Side-chain swaps in a minibinder against a Mycobacteroides integrase

The target was an integrase from Mycobacteroides, or possibly one domain of it: MIDSARGGNLRVQEVVEIANHLPEGMRLPVLLIAYCQLRVGEVLALSREDIIDGAAGMTLCVRWRVVVDTSGTGFEPAKHPGAEIRLPEVLVEQVREHLVGCEPEPDTLLFLNPAGEPWSTVEFSRSFRAALSAAGVPVPPPLHRLRHVLLG

The starting binder was: MKLSKEEQAALIDGSMTFVYFVEANGPEPFKAEIREALRLVRKYAPDNDDADEVIDHLTDLLR

A model of the two together, with the target as the first chain:
């Protein structure tokens, strides 16, 4: 499964295989981290208005990130607010289909936890590890390692 | 005084390994170590984008 990834960067095919072991609601966030090299907090803060679906392709406009502080989970501006990232074509239809299922308001978060609330980064990471462990992946990588995937 | 990018990556990876250990064993006996790990990551990898995950985890373990 992920037997060649120790000590080095994962290949995109390994991330796709990881995503195949996840619950449906967690697959697209993981693919966005890998293909777009997004930070976990940035993916979990994406809202409908951050997706620009134009004739020349689909673009993510990264404005916010989820953070954890001593008071709990919150939102802060992304490190480079408004940075535009071209979505790879392979993900475009998945994002379009996901948006069909979302509430129509511009500030609707794309990704909610099973309780229908915003994810914390820690909650998402723990759920990611738990799902992979249940699927027989004994040493799941940390989420930040997915940002450094080899797309070649 | 200043860590290379490779040394920062090692600090971050080691700190995540520590997070997993604490999660498996409970945070109460390790609060001082959690605070020190957080201090070190903030001091030596303040602009490293990969540090955000470990900072969130360490912060959560202190709550």
């Amino acid at each position: 499964m992920i037997d060649s990834a120790r000590g080095g960067n994962l290949r995109v095919q390994e991330v796709v295989e990881i995503a195949n072991h996840l619950p449906e609601g967690m697959r697209l966030p993981v693919l966005l981290i890998a293909y777009c090299q997004l930070r976990v907090g940035e993916v979990l803060a994406l809202s409908r208005e951050d997706i620009i679906d134009g004739a020349a392709g689909m673009t993510l406009c990264v404005r916010w990130r989820v953070v954890v502080d001593t008071s709990g989970t919150g939102f802060e501006p992304a490190k480079h607010p408004g940075a535009e990232i071209r979505l790879p074509e392979v993900l475009v239809e998945q994002v379009r289909e996901h948006l069909v299922g979302c509430e129509p308001e511009p500030d609707t978060l794309l990704f909610l936890n099973p309780a229908g609330e915003p994810w914390s980064t820690v909650e998402f990471s723990r759920s990611f590890r738990a799902a992979l462990s249940a699927a027989g992946v004994p040493v799941p990588p940390p989420l930040h390692r997915l940002r450094h995937v080899l797309l070649g | 005084m200043k860590l290379s990018k490779e040394e920062q990556a090692a600090l971050i990876d080691g700190s995540m390994t520590f997070v997993y250990f604490v999660e498996a064993n409970g945070p109460e006996p390790f609060k001082a170590e959690i605070r020190e790990a957080l201090r070190l990551v903030r001091k030596y990898a303040p602009d490293n984008d990969d540090a955000d995950e470990v900072i969130d985890h360490l912060t959560d373990l202190l709550r």

All structures and outcomes described here are a model's predictions, unverified by experiment.

Trial 1 put proline in place of the binder's Ala32, glutamate in place of Asp56 and isoleucine in place of Thr59. The variant was expected to bind about as well as the starting design, which remained the incumbent. Glu56 kept the hydrogen bonds to target Thr121 and the Val68 backbone and also reached Val67, while Ile59 traded target Val68 for Thr70. Pro32 made no steady contact. Binder Glu53 lost contacts with target Leu143 and His144, perhaps cancelling any gain.

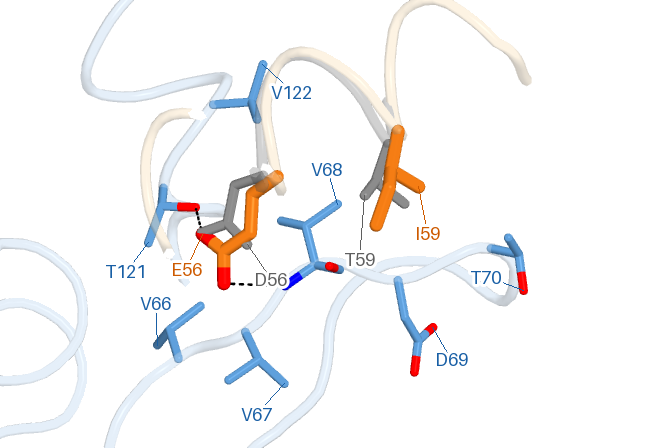
Glutamate for Asp56 and isoleucine for Thr59 near target Val66 to Thr70 and Thr121, with old side chains gray, new ones orange and target residues blue. In every panel, a dashed line is a polar contact in that particular model; the text goes by what most predictions agree on, which may be fewer bonds.

Trial 2 put threonine in place of Asp13 and tryptophan in place of both Tyr20 and Asp60. By the model's reckoning, this was a far weaker binder than the incumbent, and it could not be placed reliably. Asp13 had hydrogen-bonded to target His144, Tyr20 had rested against target Arg129, and Asp60 had formed a salt bridge with target Arg126. Lost charge or added bulk could have been responsible.

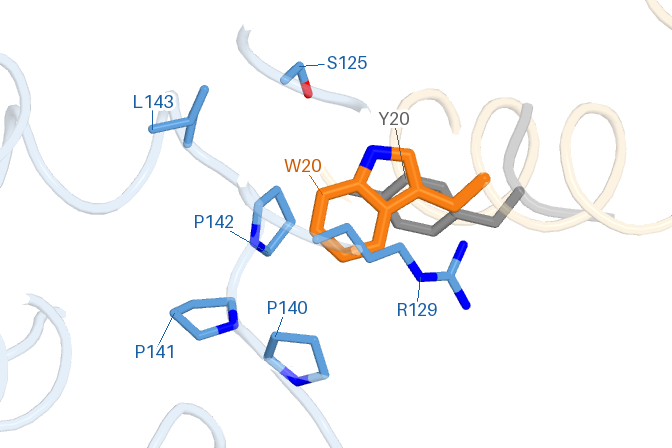
Tryptophan in place of Tyr20, near target Arg129 and Pro140 to Leu143.

Trial 3 put tryptophan in place of Asn48, histidine in place of Asp52 and aspartate in place of Arg63. These swaps were predicted to impair binding severely, and no dependable complex emerged. Asp52, on the third helix, had paired with target Arg65 and Lys79, which a mostly neutral histidine would do poorly. The loop swaps may also have mattered, since Asn48 had grazed target Lys79 and Arg63 had lain against target Thr70.

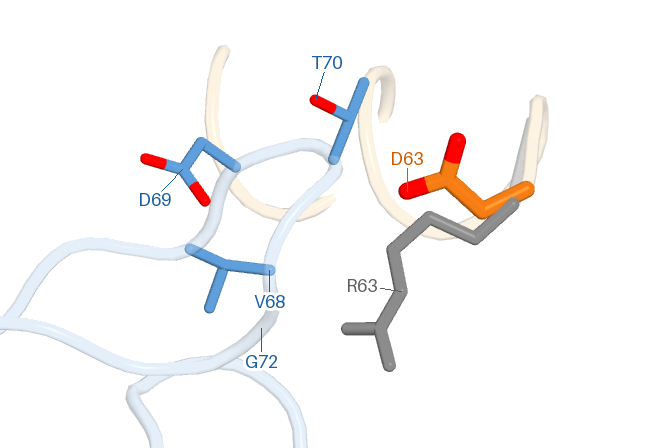
Aspartate in place of Arg63, near target Val68, Asp69 and Thr70.

Trial 4 put glutamate in place of Asp56 alone. Its predicted affinity was lower than the incumbent's. The longer side chain kept the hydrogen bond to target Thr121 but lost both the packing and the backbone bond at target Val68. Binder Glu53 also let go of target Leu143, and new contacts elsewhere, including binder Met16 against target His144, apparently did not compensate.

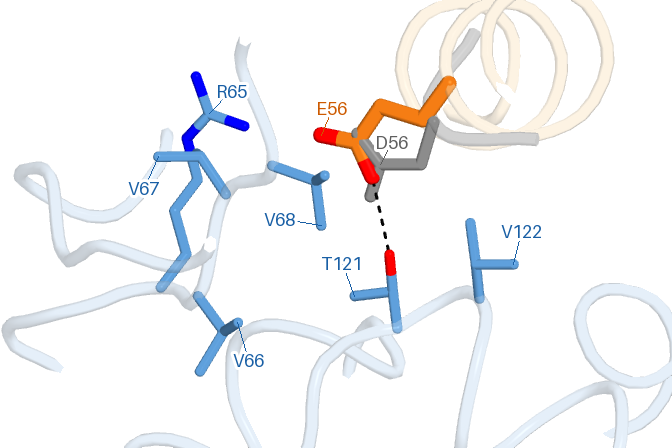
Glutamate in place of Asp56, near target Arg65 to Val68 and Thr121.

Trial 5 put aspartate in place of both Tyr20 and Glu23, and tryptophan in place of Asp60. The variant was expected to bind less tightly than the incumbent. Asp20 gained a salt bridge with target Arg129, and Asp23 preserved the one with target Arg126. Trp60 still met target Val122 but could not pair with Arg126, and binder His57 lost its hydrogen bond to target Ser125. Those losses may have outweighed the new bridge.

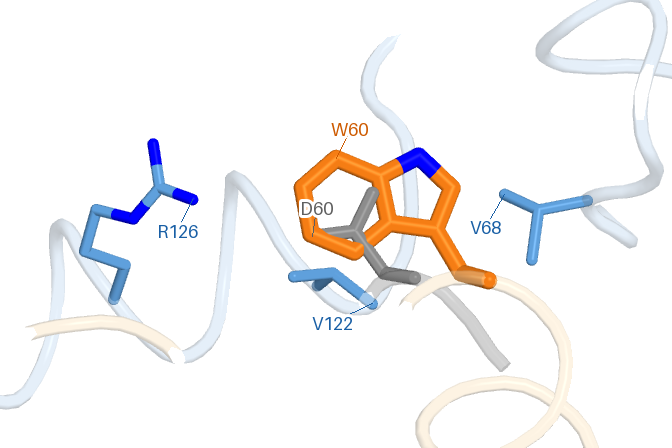
Tryptophan in place of Asp60, near target Val68, Val122 and Arg126.

Trial 6 put aspartate in place of Glu23, glutamate in place of Asp56 and arginine in place of His57. The model rated this a much weaker binder and found no trustworthy position for it. His57 had sat against target Val122 and bonded to Ser125. A long, positive arginine might fit badly so near target Arg126, although Glu56 had already been unfavorable by itself.

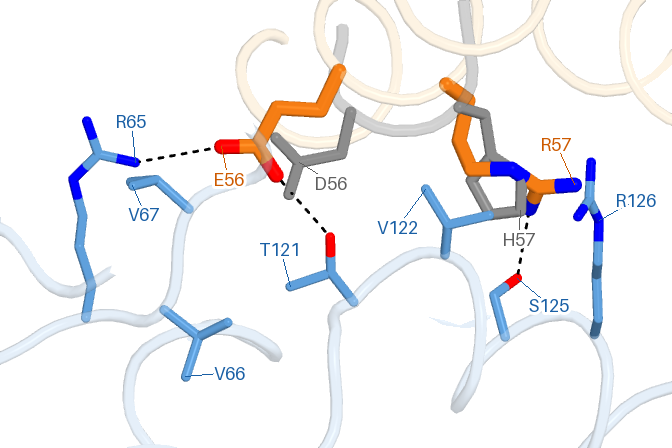
Glutamate for Asp56 and arginine for His57, near target Thr121, Val122, Ser125 and Arg126.

Trial 7 put glutamate in place of Asp49, isoleucine in place of His57 and threonine in place of Asp60. The combination was predicted to impair binding. Glu49 held on to target Arg39 and switched its other salt bridge from Lys79 to Arg147. Ile57 and Thr60 both still touched target Val122, but the polar links to Ser125 and Arg126 were gone, suggesting that covering the valine was not enough.

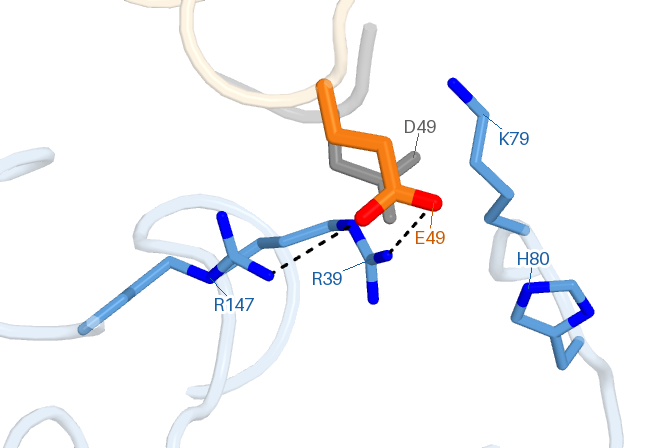
Glutamate in place of Asp49, near target Arg39, Lys79 and Arg147.

Trial 8 put threonine in place of Ile55, glutamate in place of Asp56 and isoleucine in place of Thr59. Modelled affinity was higher, and this variant became the incumbent. Glu56 lay against target Val67 and Val68 with its hydrogen bonds intact, and Ile59 met target Asp69. Binder Glu53 and His57 added packing against target Pro142 and Ser125 respectively, though some contacts with target His144 and Arg65 lapsed. Thr55 had no steady target contact, yet only that swap and the absence of Pro32 separated this variant from trial 1. The value of Glu56 therefore seemed to depend on the surrounding binder sequence.

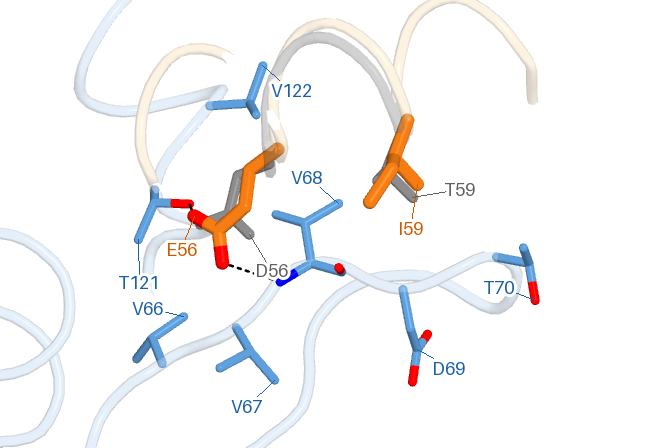
Glutamate for Asp56 and isoleucine for Thr59, near target Val66 to Thr70 and Thr121.

Trial 9 put leucine in place of Asp13, glutamate in place of Asp49 and isoleucine in place of Glu53. The variant was predicted to bind less tightly than the new incumbent. Glu53 had hydrogen-bonded to target Ser125, His144 and the backbone of Leu143 and His144, whereas Ile53 offered only packing, against target Val40, Thr121 and Ser125. Leu13 gave up a salt bridge with target Arg145, and Glu49 again exchanged target Lys79 for Arg147. Nonpolar contact appeared to be a poor substitute for the polar bonds.

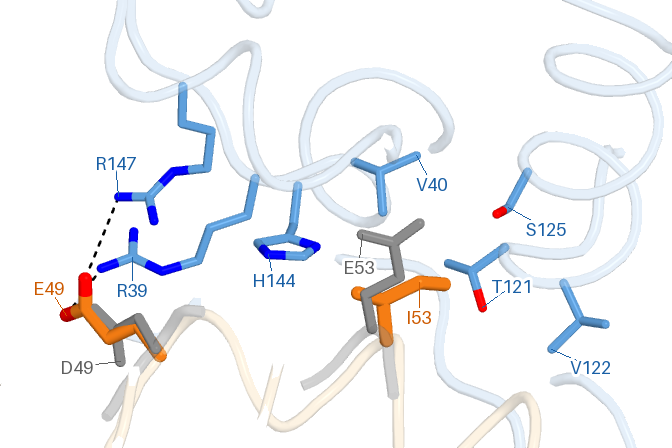
Isoleucine for Glu53 and glutamate for Asp49, near target Arg39, Val40, Ser125, His144 and Arg147.

Trial 10 put glutamate in place of Asp49, asparagine in place of Asp50 and aspartate back in place of Glu56. By the model's reckoning, the result was a far weaker binder. Neutral Asn50 reduced the salt bridge with target Arg147 to a hydrogen bond, while Glu49 paired with that arginine instead of target Lys79. The shorter Asp56 lost target Val67 and the Val68 backbone bond. Any of these changes could have contributed.

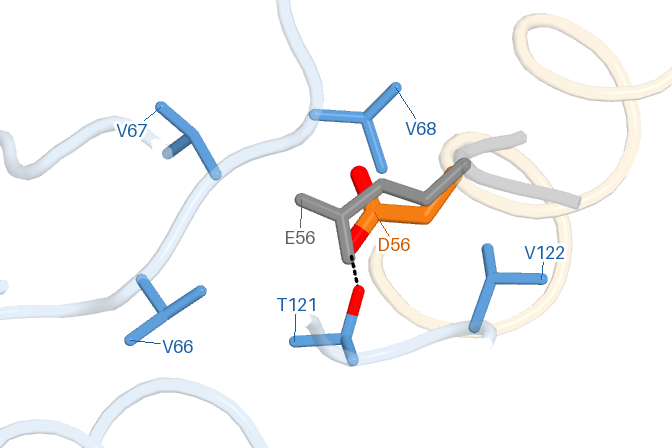
Aspartate in place of Glu56, near target Val67, Val68 and Thr121.

Trial 11 put leucine in place of Glu56. This single swap was expected to impair binding greatly. Leu56 only brushed target Thr121 and Val122, with no hydrogen bonds and no packing against Val67 or Val68. Binder Ile59 and Arg63 also came away from target Asp69 and Thr70. The carboxylate's bonds had plausibly been holding this whole end of the binder against the target's strand and loop.

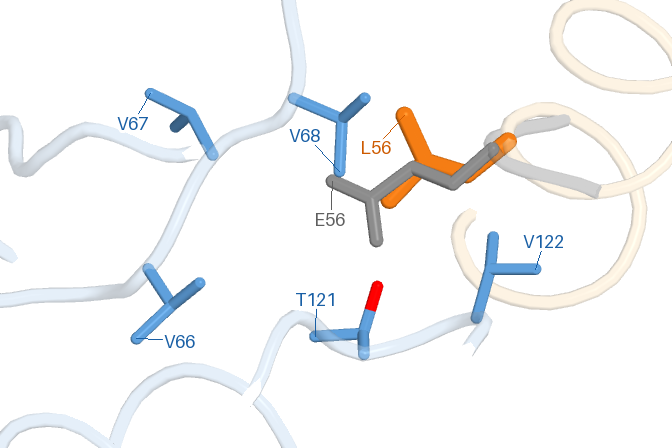
Leucine in place of Glu56, near target Val66 to Val68, Thr121 and Val122.

Trial 12 put tryptophan in place of Asp50, isoleucine in place of Glu53 and arginine in place of Leu61. Computed affinity was far lower, and the binder's placement was uncertain. Asp50 had engaged target His144, Arg147 and His148, next to the backbone held by Glu53, so the swaps likely left that polar patch short of partners. Arg61 also brought positive charge to a position that had skimmed target Arg126.

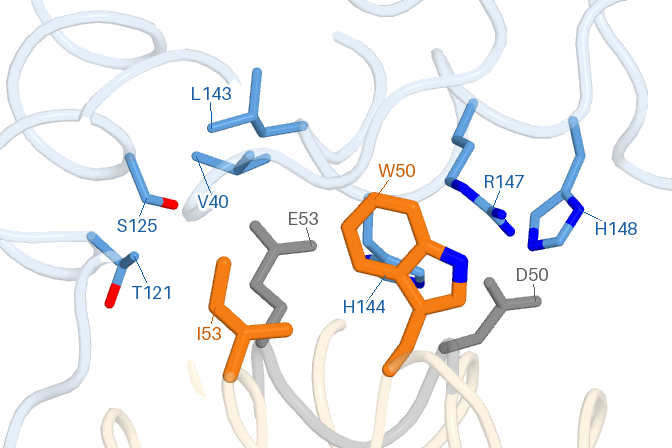
Tryptophan for Asp50 and isoleucine for Glu53, near target Leu143, His144, Arg147 and His148.

Trial 13 put isoleucine in place of each of Glu53, Glu56 and Asp60. The variant was expected to bind far less tightly, and the model could not settle on a bound arrangement. These acids had lined one face of the third helix, bonding to the target's backbone and its Arg126. An isoleucine side chain can make neither hydrogen bonds nor salt bridges, which likely explained the drop.

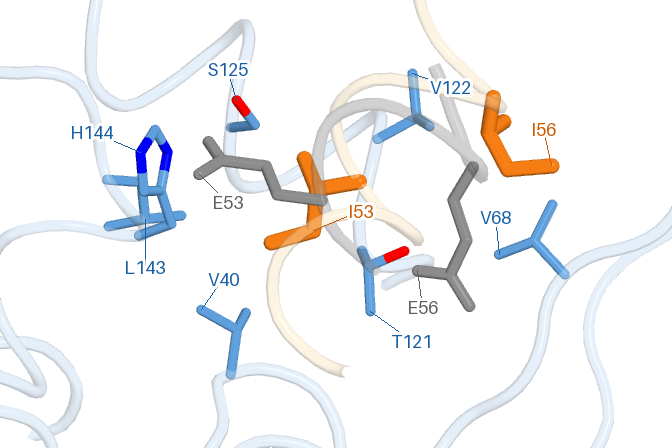
Isoleucine for Glu53 and Glu56, near target Val68, Thr121, Ser125 and His144.

Trial 14 put aspartate in place of Thr17, alanine in place of Pro27 and leucine in place of Ile34. The model judged this a stronger binder, and it became the incumbent. Thr17, on the first helix, had made no lasting target contact, whereas Asp17 formed a salt bridge with target Arg6. That offered a plausible reason, but indirect help from Ala27 in a loop or Leu34 on the second helix, both off the interface, could not be excluded.

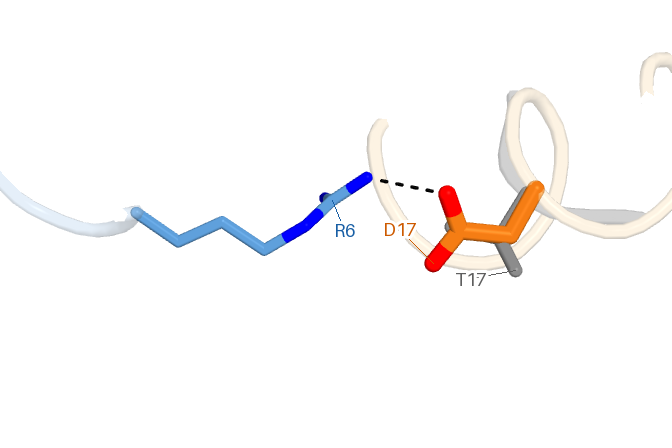
Aspartate in place of Thr17, near target Arg6.

Trial 15 put proline in place of Val54. The swap was predicted to improve binding, and it was carried forward. Neither residue made steady contact with the target, and the only gain was binder Asp49 settling against target Arg39. Proline restricts the backbone and may have adjusted the third helix, but the contacts did not clearly explain the result.

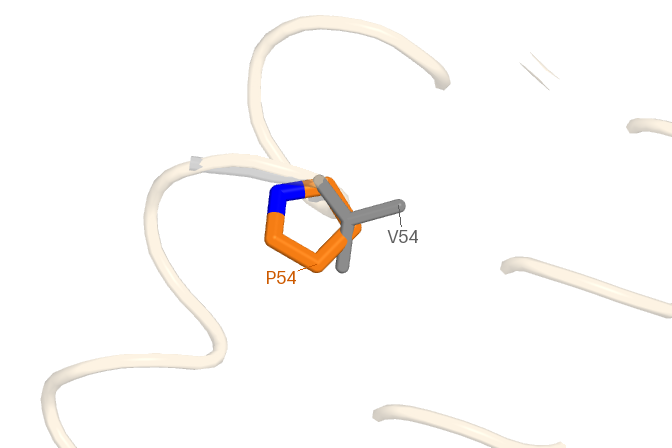
Proline in place of Val54, with no target residue near enough to draw.

Trial 16 put histidine in place of Met16, leucine in place of Tyr20 and tryptophan in place of Glu53. Predicted affinity fell far below the incumbent's. His16 kept contact with target Pro142 and added His144, and Leu20 still met target Arg129. Trp53 retained a hydrogen bond to target Ser125 but lost those to Leu143 and His144, and the binder shifted on the target. A bulky ring seemed ill suited to a site where a carboxylate had gripped the backbone.

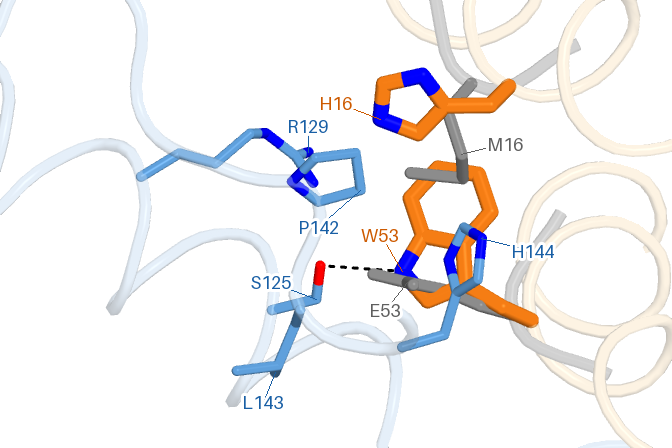
Tryptophan for Glu53 and histidine for Met16, near target Ser125, Arg129 and Pro142 to His144.

Trial 17 put arginine in place of Glu56, leucine in place of Asp60 and tyrosine in place of Leu61. The variant was expected to bind much less tightly, and no reliable complex was obtained. Arginine donates hydrogen bonds where Glu56 had accepted them, and Leu60 removed a charged partner of target Arg126. Both were plausible causes, while the part played by Tyr61 was unclear.

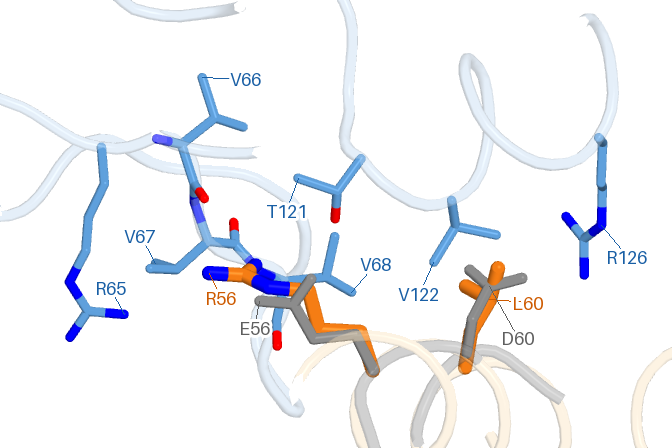
Arginine for Glu56 and leucine for Asp60, laid onto the earlier design's pose near target Val68, Thr121 and Arg126.

Trial 18 put glutamate in place of both Ala10 and Asp13, and asparagine in place of His57. By the model's reckoning, this was a far weaker binder. Glu10 found no steady partner, and Glu13 left target Ile2 but kept His144 and paired with Arg145. Asn57 bonded to target Arg129 instead of Ser125, while binder Tyr20 and Glu23 gained polar contacts. Losing the Ser125 bond may have mattered, but the contacts did not account for so large a fall.

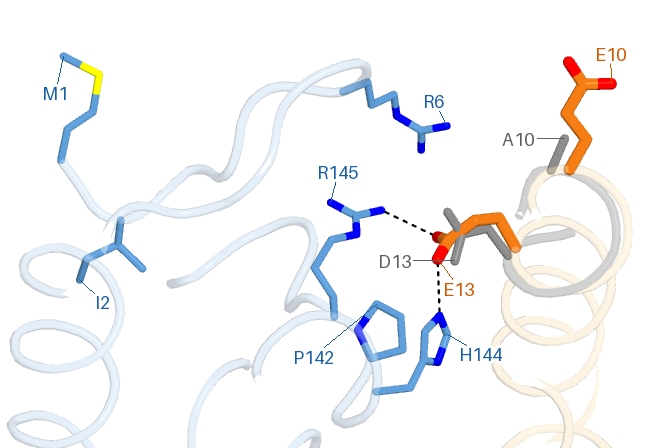
Glutamate for Asp13 and Ala10, near target Ile2, Arg6, His144 and Arg145.

The best design was that of trial 15, predicted to bind far better than the start and with a confidently modelled interface. It carried the swaps to Asp17, Ala27, Leu34, Pro54, Thr55, Glu56 and Ile59.

Its sequence was: MKLSKEEQAALIDGSMDFVYFVEANGAEPFKAELREALRLVRKYAPDNDDADEPTEHLIDLLR

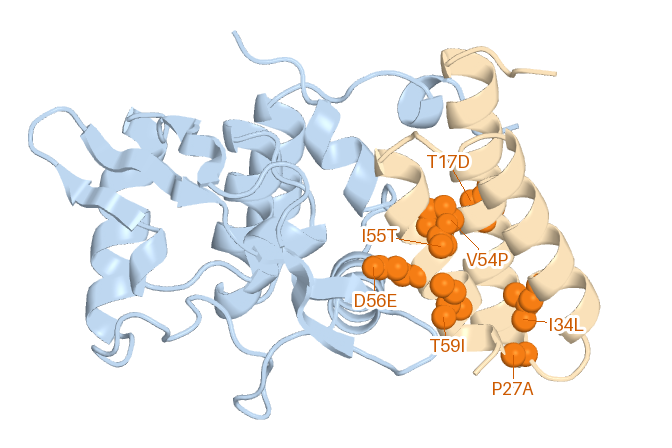
The whole final complex, with the target pale blue, the binder pale orange and side chains that differ from the start as orange spheres.

The predictions favored an acidic face on the binder's third helix, matched to the target's basic side chains and exposed backbone. At its center, Glu53 bonded to the backbone of target Leu143 and His144, and Glu56 to target Thr121 and the Val68 backbone. Glutamate at 56 came out ahead of aspartate only in a design that also had Thr55 and Ile59. Binder Asp49, Asp50, Asp52 and Asp60 between them paired with target Arg39, Lys79, Arg126 and Arg147, while His57 combined packing against target Val122 with a bond to Ser125. Ile59 and Arg63 covered the target loop at Asp69 and Thr70. On the first helix, the favored design had acids at 13, 17 and 23, facing target His144, Arg6 and Arg126 respectively, and tyrosine at 20 against target Arg129.

The predictions disfavored replacing the interface acids with nonpolar, bulky or positive side chains, most clearly leucine at 56. Every variant that changed Asp50, Glu53, His57 or Asp60 also fared worse, though always alongside other swaps. Positions that never steadily touched the target still counted, as the predicted gain from Pro54 showed.